# A nanobody against ribosomal RNA large subunit methyltransferase H

The surface this nanobody covers on ribosomal RNA large subunit methyltransferase H, from Alphaproteobacteria, is mostly helical, with adjoining loops and a little strand. It mixes hydrophobic side chains with charged arginines and glutamates.

Target sequence: MSVSEQAESQAATAALRIAEEARFFADRAHPAATRIVLDGRGRNLTSPEFATFLRAEAEAGAPEIACLIGGPDGHGEETRRSARLVLALGAMTWPHRLVRIMLLEQIYRAVTIIVNHPYHRS

Starting nanobody: QVQLQESGGGLVQPGGSLRLSCAASGSPIGDYLNGWYRQPPGKQREWVATIFSSDNILYADSVKGRFAISRDNAKNTVYLQMNDLKPEDTAVYYCNAANVETPSWGQGTQVTVSS

Predicted structure:
Amino acid sequence: MSVSEQAESQAATAALRIAEEARFFADRAHPAATRIVLDGRGRNLTSPEFATFLRAEAEAGAPEIACLIGGPDGHGEETRRSARLVLALGAMTWPHRLVRIMLLEQIYRAVTIIVNHPYHRS
Amino acid sequence: QVQLQESGGGLVQPGGSLRLSCAASGSPIGDYLNGWYRQPPGKQREWVATIFSSDNILYADSVKGRFAISRDNAKNTVYLQMNDLKPEDTAVYYCNAANVETPSWGQGTQVTVSS
Repeated sequence: MSVSEQAESQAATAALRIAEEARFFADRAHPAATRIVLDGRGRNLTSPEFATFLRAEAEAGAPEIACLIGGPDGHGEETRRSARLVLALGAMTWPHRLVRIMLLEQIYRAVTIIVNHPYHRS
Repeated sequence: QVQLQESGGGLVQPGGSLRLSCAASGSPIGDYLNGWYRQPPGKQREWVATIFSSDNILYADSVKGRFAISRDNAKNTVYLQMNDLKPEDTAVYYCNAANVETPSWGQGTQVTVSS
């Protein structure tokens, strides 16, 4: 697992800032990666649902799972539309640094669920 | 373990419709994350649609507005309604059902869209 971060764009308009951030994501993610976009307009999932989703994507052949956390202006329409999943962490608004911490916790929990799933226990 | 059987494929003209069925046995389909995937001729398998056990639904951009996934728990079946079909939709269509262990896959059903 790796984390990449870009300094906030200093472009004059929100549209330009969003475009700069979208290029950053495009330059770092594997072209065939499963893209999960963190956005408050997305779906809320339970921890078991998220674990099952990650497992299913890996089994379907995804070479990489890339989670995209936007800057203060959020994500552009194309980024959200092309995502495999637009994921929300509840209905409240969170600063992006807390979003990163919460996401890492949920990834750790999903991995724990996957590796600790009892197989064939009586 | 859940077993899956796809049906409903066939030959159809552009603009036509088909409904694919994914019948499950061995376990209730509603306890799983369910998906439809397709493999076009000579290409890699690609994702089409997902329905979560919570009934959240996701679609690939290329099929939004034309395809609809649904689940009937009483019939233990997941459906893919495909409307306004295009030649690009030609593929073998697969369903799966996943939990935290491993997904189960059907054997596939051929959809051919040709004028």

Numbering runs sequentially along each chain, without an antibody scheme. The nanobody meets the target through its framework and its three binding loops, CDR1 to CDR3. Each variant carries mutations made in the best nanobody so far, called the reference. All structures and binding effects here, however plausible, are computed rather than measured.

## Glu101 to Leu

In CDR3, Glu101 lies against the target's His117 and hydrogen-bonds to it. With leucine there, predicted binding is essentially unchanged, and the starting design remains the reference. Leu101 touches target His117 and Tyr119, and its backbone bonds to Arg55, which may offset the lost hydrogen bond.

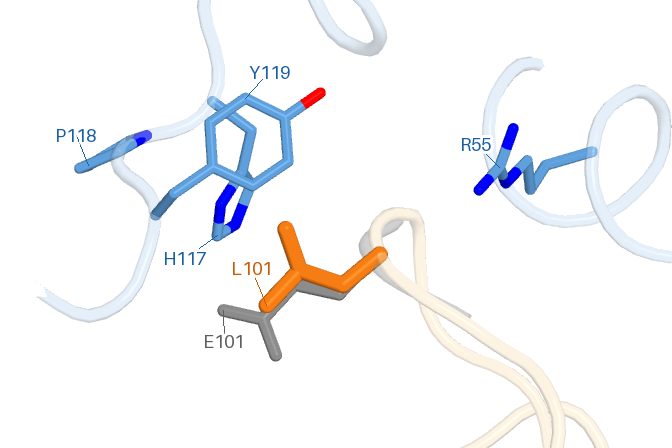
Glu101 to Leu, with the old side chain gray, the new one orange, and target Arg55, His117 and Tyr119 blue. Throughout, dashed lines are the polar contacts of just the one model drawn; the text counts only contacts that most of the models share.

## Leu33 to Asn

Leu33 in CDR1 rests on the target's helical residues Thr52 and Phe53. Asparagine makes the modelled interaction much weaker, and no reliable binding arrangement emerges. Since the side chains are similar in size, the likely problem is a polar amide replacing a hydrophobic contact.

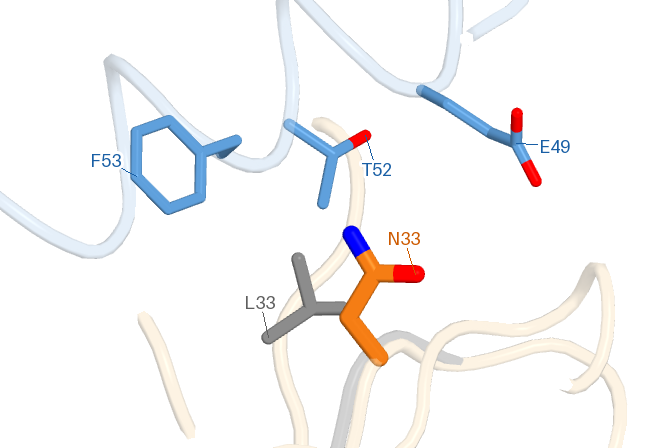
Leu33 to Asn, overlaid on the reference pose beside target Glu49, Thr52 and Phe53.

## Ser53 to Ala and Asn99 to Gln

Ser53 in CDR2 only grazes target Glu49, while Asn99 in CDR3 brushes Thr52 and Arg55. Mutating both is computed to be unfavorable. Ala53 has no consistent contact, and Gln99 just reaches target Thr52. Elsewhere, binder Pro103 gains target Ala56, but binder Glu101 loses target His117, suggesting a costly shift of CDR3.

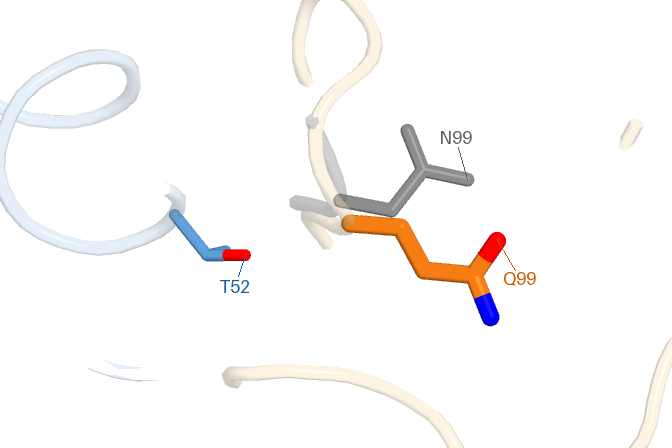
Asn99 to Gln beside target Thr52.

## Ser54 to Gly and Asn56 to Phe

In CDR2, Ser54 hydrogen-bonds to target Glu49, while Asn56 lies against target Arg43 and bonds to the backbone of Asn44. This variant is a far poorer predicted binder, with no dependable placement. Lost polar contacts, glycine's flexibility or phenylalanine's bulk could each contribute.

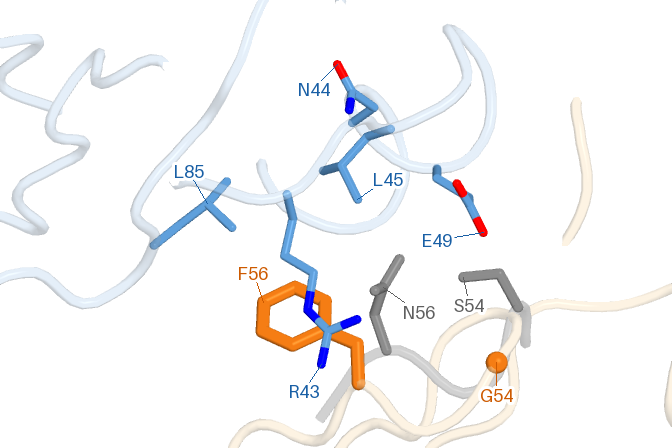
Ser54 to Gly and Asn56 to Phe near target Arg43, Asn44 and Glu49.

## Phe52 to Leu and Ser53 to His

The ring of Phe52, in CDR2, sits on target Leu45 and Phe53, and its neighbor Ser53 skims target Glu49. By the model, the double mutant is much less likely to bind. Its contacts are uncertain, but leucine may cover the hydrophobic patch less well, or histidine may crowd its edge.

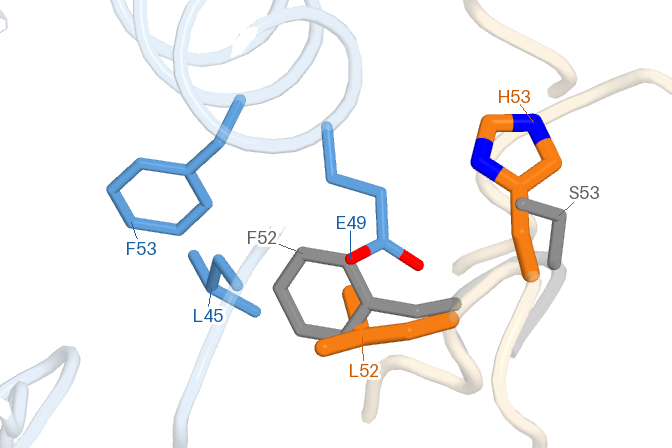
Phe52 to Leu and Ser53 to His, overlaid on the reference pose with target Leu45, Glu49 and Phe53.

## Leu58 to Trp

Leu58 in CDR2 contacts the target's Arg43 and Leu85. Tryptophan is expected to reduce affinity sharply. The nanobody cannot be placed with confidence, perhaps because the rigid indole ring is too large for this space.

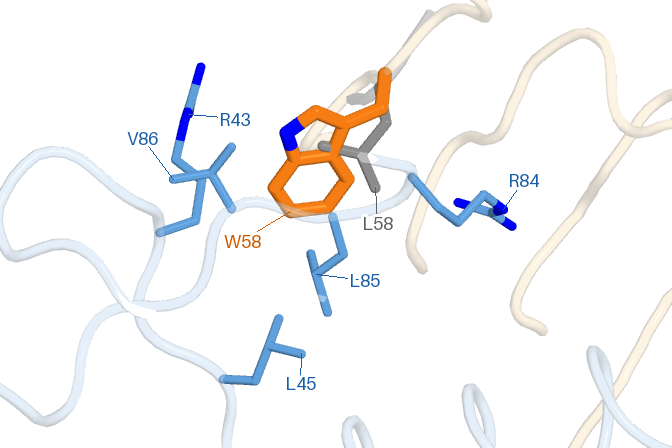
Leu58 to Trp among target Arg43, Leu45, Arg84 and Leu85.

## Asn56 to Trp and Val100 to Tyr

Asn56 meets the target loop at Arg43 and Asn44. Val100 in CDR3 nestles against target Ala51, Ile113 and His117, its backbone bonding to Arg55. Together the mutations are computed to be strongly unfavorable, leaving no trustworthy pose. Either large aromatic could be hard to fit where a compact residue sat.

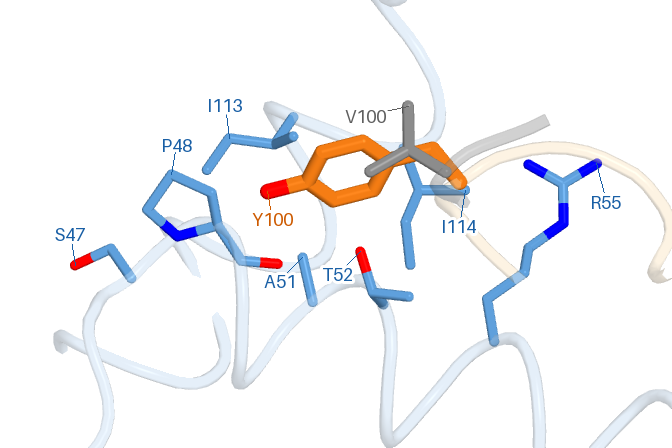
Val100 to Tyr, overlaid on the reference pose near target Ala51, Arg55 and Ile113.

## Val100 to Pro

Here Val100 changes alone, at its site by target Ala51, Ile113 and His117. The modelled interaction gets weaker. Pro100 keeps target Ile113 and the backbone bond to Arg55 but loses Ala51 and His117, and binder Glu101 no longer hydrogen-bonds to that histidine. Proline's constrained ring probably fits less well than branched valine.

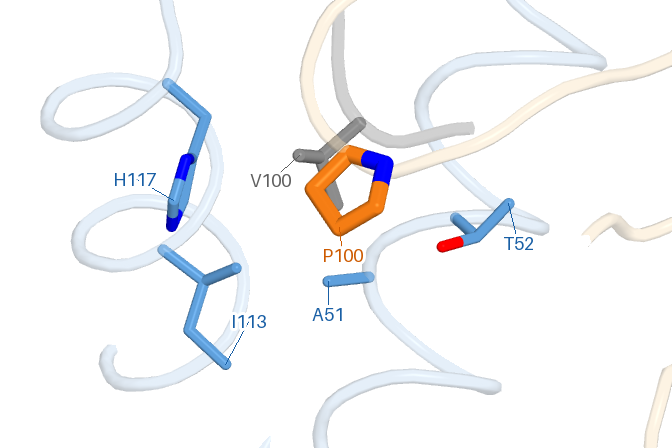
Val100 to Pro beside target Ala51, Thr52, Ile113 and His117.

## Leu58 to Lys

Lysine replaces the leucine lying against target Arg43 and Leu85. The result is a much poorer predicted binder whose position is unresolved. A plausible cause is repulsion between the added positive charge and the target's nearby Arg43 and Arg84.

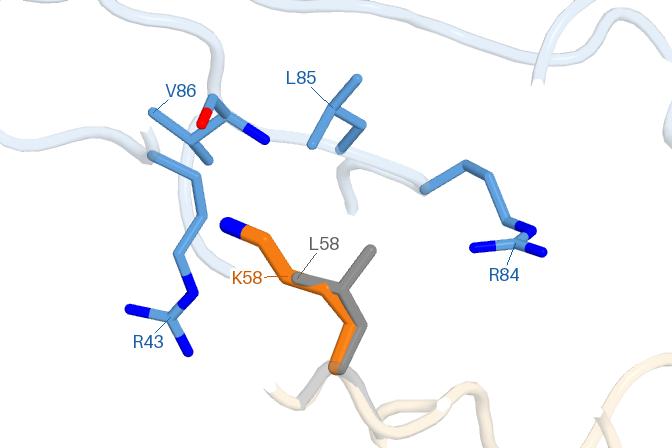
Leu58 to Lys, overlaid on the reference pose by target Arg43, Arg84 and Leu85.

## Thr50 to Asp and Ala98 to Leu

Thr50 in CDR2 hydrogen-bonds to target Arg84, and Ala98 in CDR3 lightly touches target Thr52 and Ala56. The pair of mutations is expected to reduce affinity. No reliable contacts are available to explain this. Aspartate might suit an arginine in charge yet miss it in geometry, or leucine might crowd the helix.

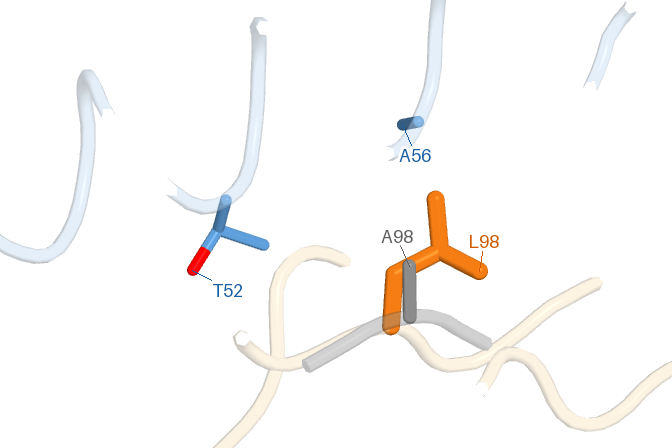
Ala98 to Leu beside target Thr52 and Ala56.

## Phe52 to Leu and Ser54 to Arg

Phe52 covers target Leu45 and Phe53, while Ser54 bonds to target Glu49. With both replaced, the modelled interaction gets far weaker and the pose becomes uncertain. Arginine could in principle pair with the glutamate, but its bulk or the loss of the aromatic ring may outweigh any attraction.

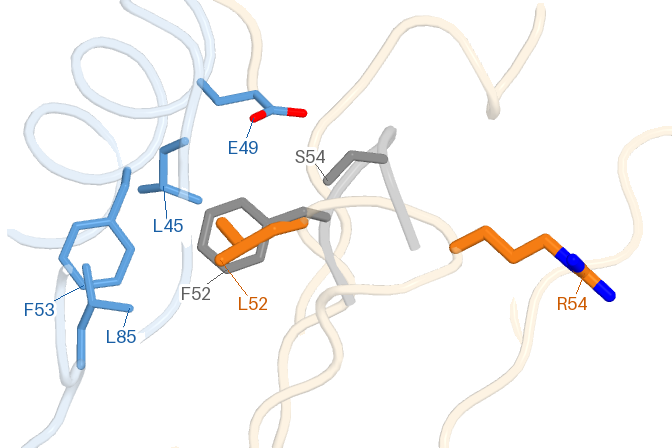
Phe52 to Leu and Ser54 to Arg near target Leu45, Glu49, Phe53 and Leu85.

## Phe52 to His and Val100 to Thr

Both original residues make hydrophobic contacts, Phe52 with target Leu45 and Phe53, and Val100 with target Ala51 and Ile113. This variant is far less likely to bind, by the model, and finds no convincing orientation. Each mutation roughly preserves shape while adding polarity, suggesting that at least one site prefers a nonpolar side chain.

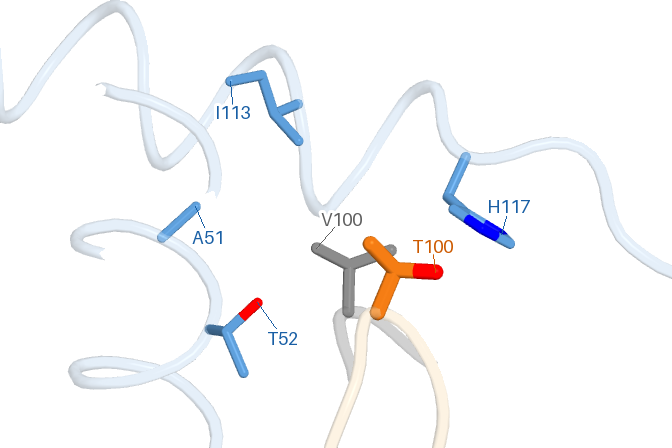
Val100 to Thr, overlaid on the reference pose with target Ala51, Ile113 and His117.

## Ser54 to Arg and Asn56 to Pro

Ser54 and Asn56 link CDR2 to target Glu49 and Asn44 through hydrogen bonds. Replacing them is computed to be highly unfavorable. The new contacts cannot be assigned, though proline may distort the loop and arginine may lack room.

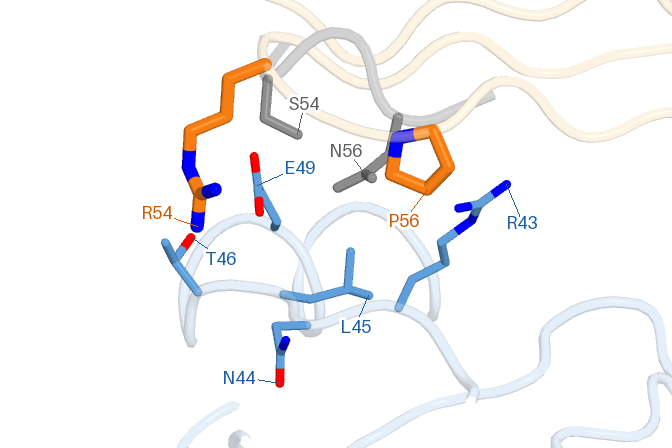
Ser54 to Arg and Asn56 to Pro near target Arg43, Asn44 and Glu49.

## Leu58 to Asp and Pro103 to Val

Leu58 touches target Arg43 and Leu85, and Pro103 in CDR3 leans on target Glu59. These mutations are expected to enhance affinity, and both pass into the new reference.

Asp58 forms a salt bridge with target Arg43, while Val103 contacts target Arg55 as well as Glu59. That same Arg43 gains packing from binder Phe52 and a hydrogen bond from binder Asn56, and framework Tyr37 bonds to target Glu57. In exchange, binder Phe52 loses target Phe53, and binder Ser54 stops bonding to target Glu49. Charge pairing is an attractive explanation, but this variant cannot separate the mutations' effects.

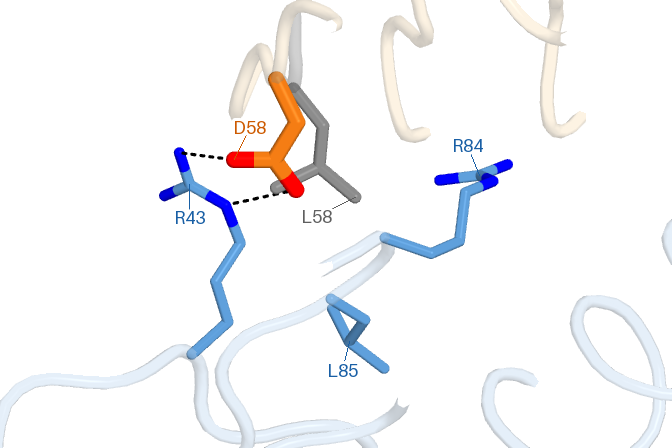
Leu58 to Asp beside target Arg43, Arg84 and Leu85.

## Asn99 to Asp and Val103 to Lys

Asn99 has only glancing contact with target Thr52 and Arg55, while Val103 rests on Arg55 and Glu59 of the same helix. Against the new reference, this is a far poorer predicted binder, without a credible pose. The helix carries both signs of charge, so either added charge may meet repulsion or shed water without finding a partner.

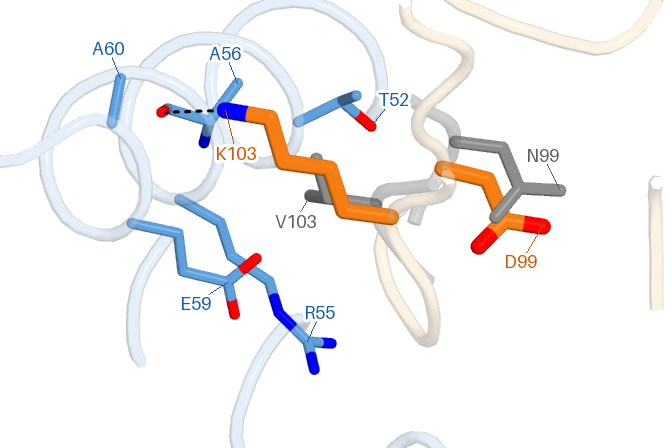
Asn99 to Asp and Val103 to Lys near target Thr52, Arg55 and Glu59.

## Ile57 to Lys and Val100 to Glu

The backbone of Ile57, in CDR2, bonds to target Arg43. In this reference, Val100 touches target Pro48 and Ile113, and its backbone bonds to Thr52 and Arg55. The mutations weaken the modelled interaction. Lys57 keeps its backbone bond, whereas Glu100 retains target Pro48 and Arg55 but loses Ile113 and Thr52. A carboxylate probably suits this nonpolar site poorly, although lysine near an arginine may also cost something.

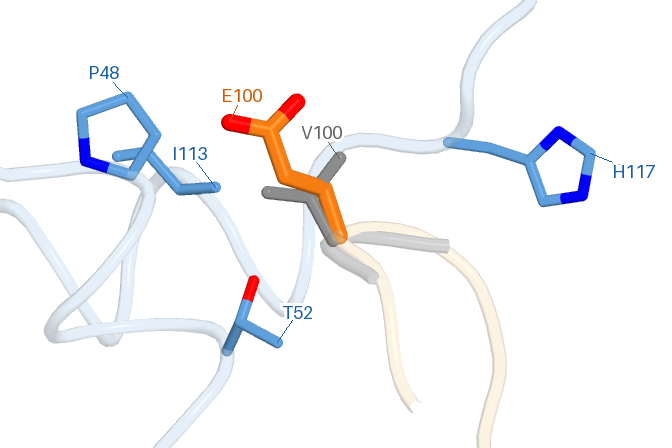
Val100 to Glu among target Pro48, Thr52, Ile113 and His117.

## Asp58 to Ala

This mutation removes the carboxylate paired with target Arg43, leaving binder Val103 in place. It is computed to be unfavorable. Ala58 scarcely reaches target Arg43 and Arg84, and Arg43 loses its packing with binder Phe52 and its bond to binder Asn56. Phe52 picks up target Phe53 and Leu85, and binder Ser53 bonds to target Glu49, apparently without compensating. This supports a contribution from Asp58 itself.

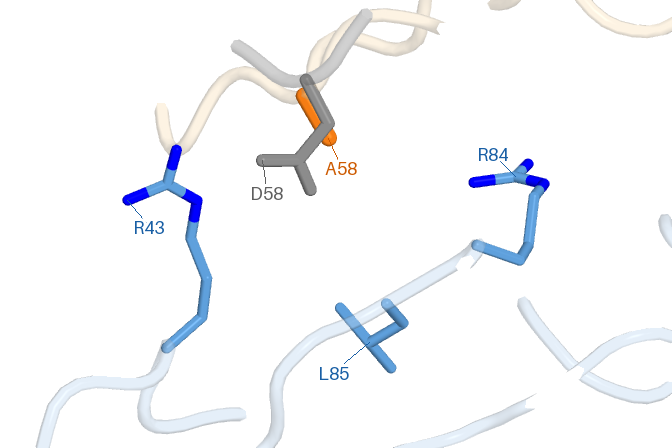
Asp58 to Ala beside target Arg43, Arg84 and Leu85.

## Phe52 to Trp

In the reference, Phe52 lies against target Arg43 and Leu45. With tryptophan, the modelled interaction gets stronger, and this variant becomes the reference. Trp52 keeps those contacts and adds target Phe53 and Leu85. The broader ring seems able to span the arginine and the hydrophobic patch at once.

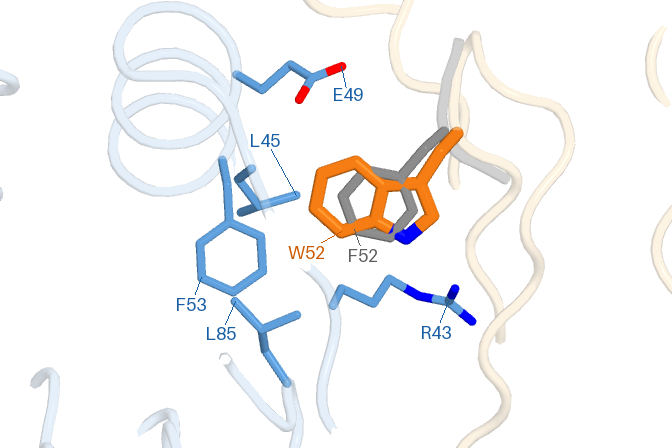
Phe52 to Trp among target Arg43, Leu45, Phe53 and Leu85.

## The resulting design

The best design overall combines Phe52 to Trp, Leu58 to Asp and Pro103 to Val. It is a far better predicted binder than the start, with moderate confidence in its modelled interface.

Final nanobody: QVQLQESGGGLVQPGGSLRLSCAASGSPIGDYLNGWYRQPPGKQREWVATIWSSDNIDYADSVKGRFAISRDNAKNTVYLQMNDLKPEDTAVYYCNAANVETVSWGQGTQVTVSS

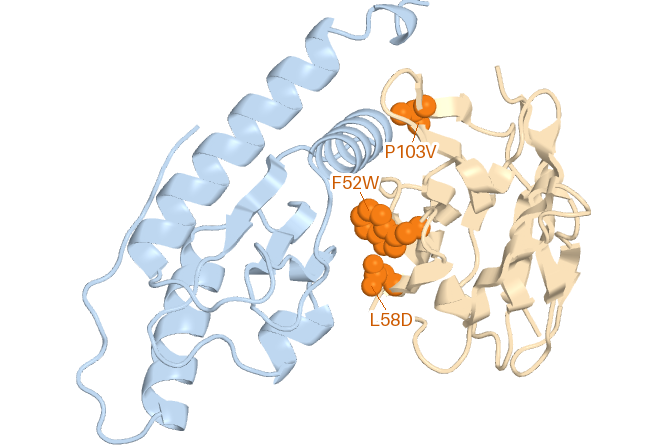
The whole final complex, with the target pale blue, the binder pale orange and the side chains that differ from the start as orange spheres.

## What this target wants from a binder

The predictions favor a CDR2 organized around target Arg43, with a broad aromatic at binder position 52 covering the neighboring hydrophobic patch and an aspartate at 58 pairing with the charge. Binder Asn56 and the backbone of Ile57 add hydrogen bonds to the same arginine.

Along the helices, they favor nonpolar side chains of modest size: leucine at binder position 33 against target Thr52 and Phe53, and valine at 100 against target Ile113. Binder Val103 fits this pattern, though its own contribution is never isolated. Binder Thr50 and framework Tyr37, Trp47, Asp61 and Trp105 extend the interface, while position 101 accepts glutamate or leucine.

Single mutations argue against a polar amide at binder position 33, great bulk or positive charge at 58, and proline at 100. Smaller side chains at 52, aromatics or proline at 56, and added charges at 99, 100 or 103 also accompany weaker predicted binding, but only in paired mutations, so those warnings are less certain.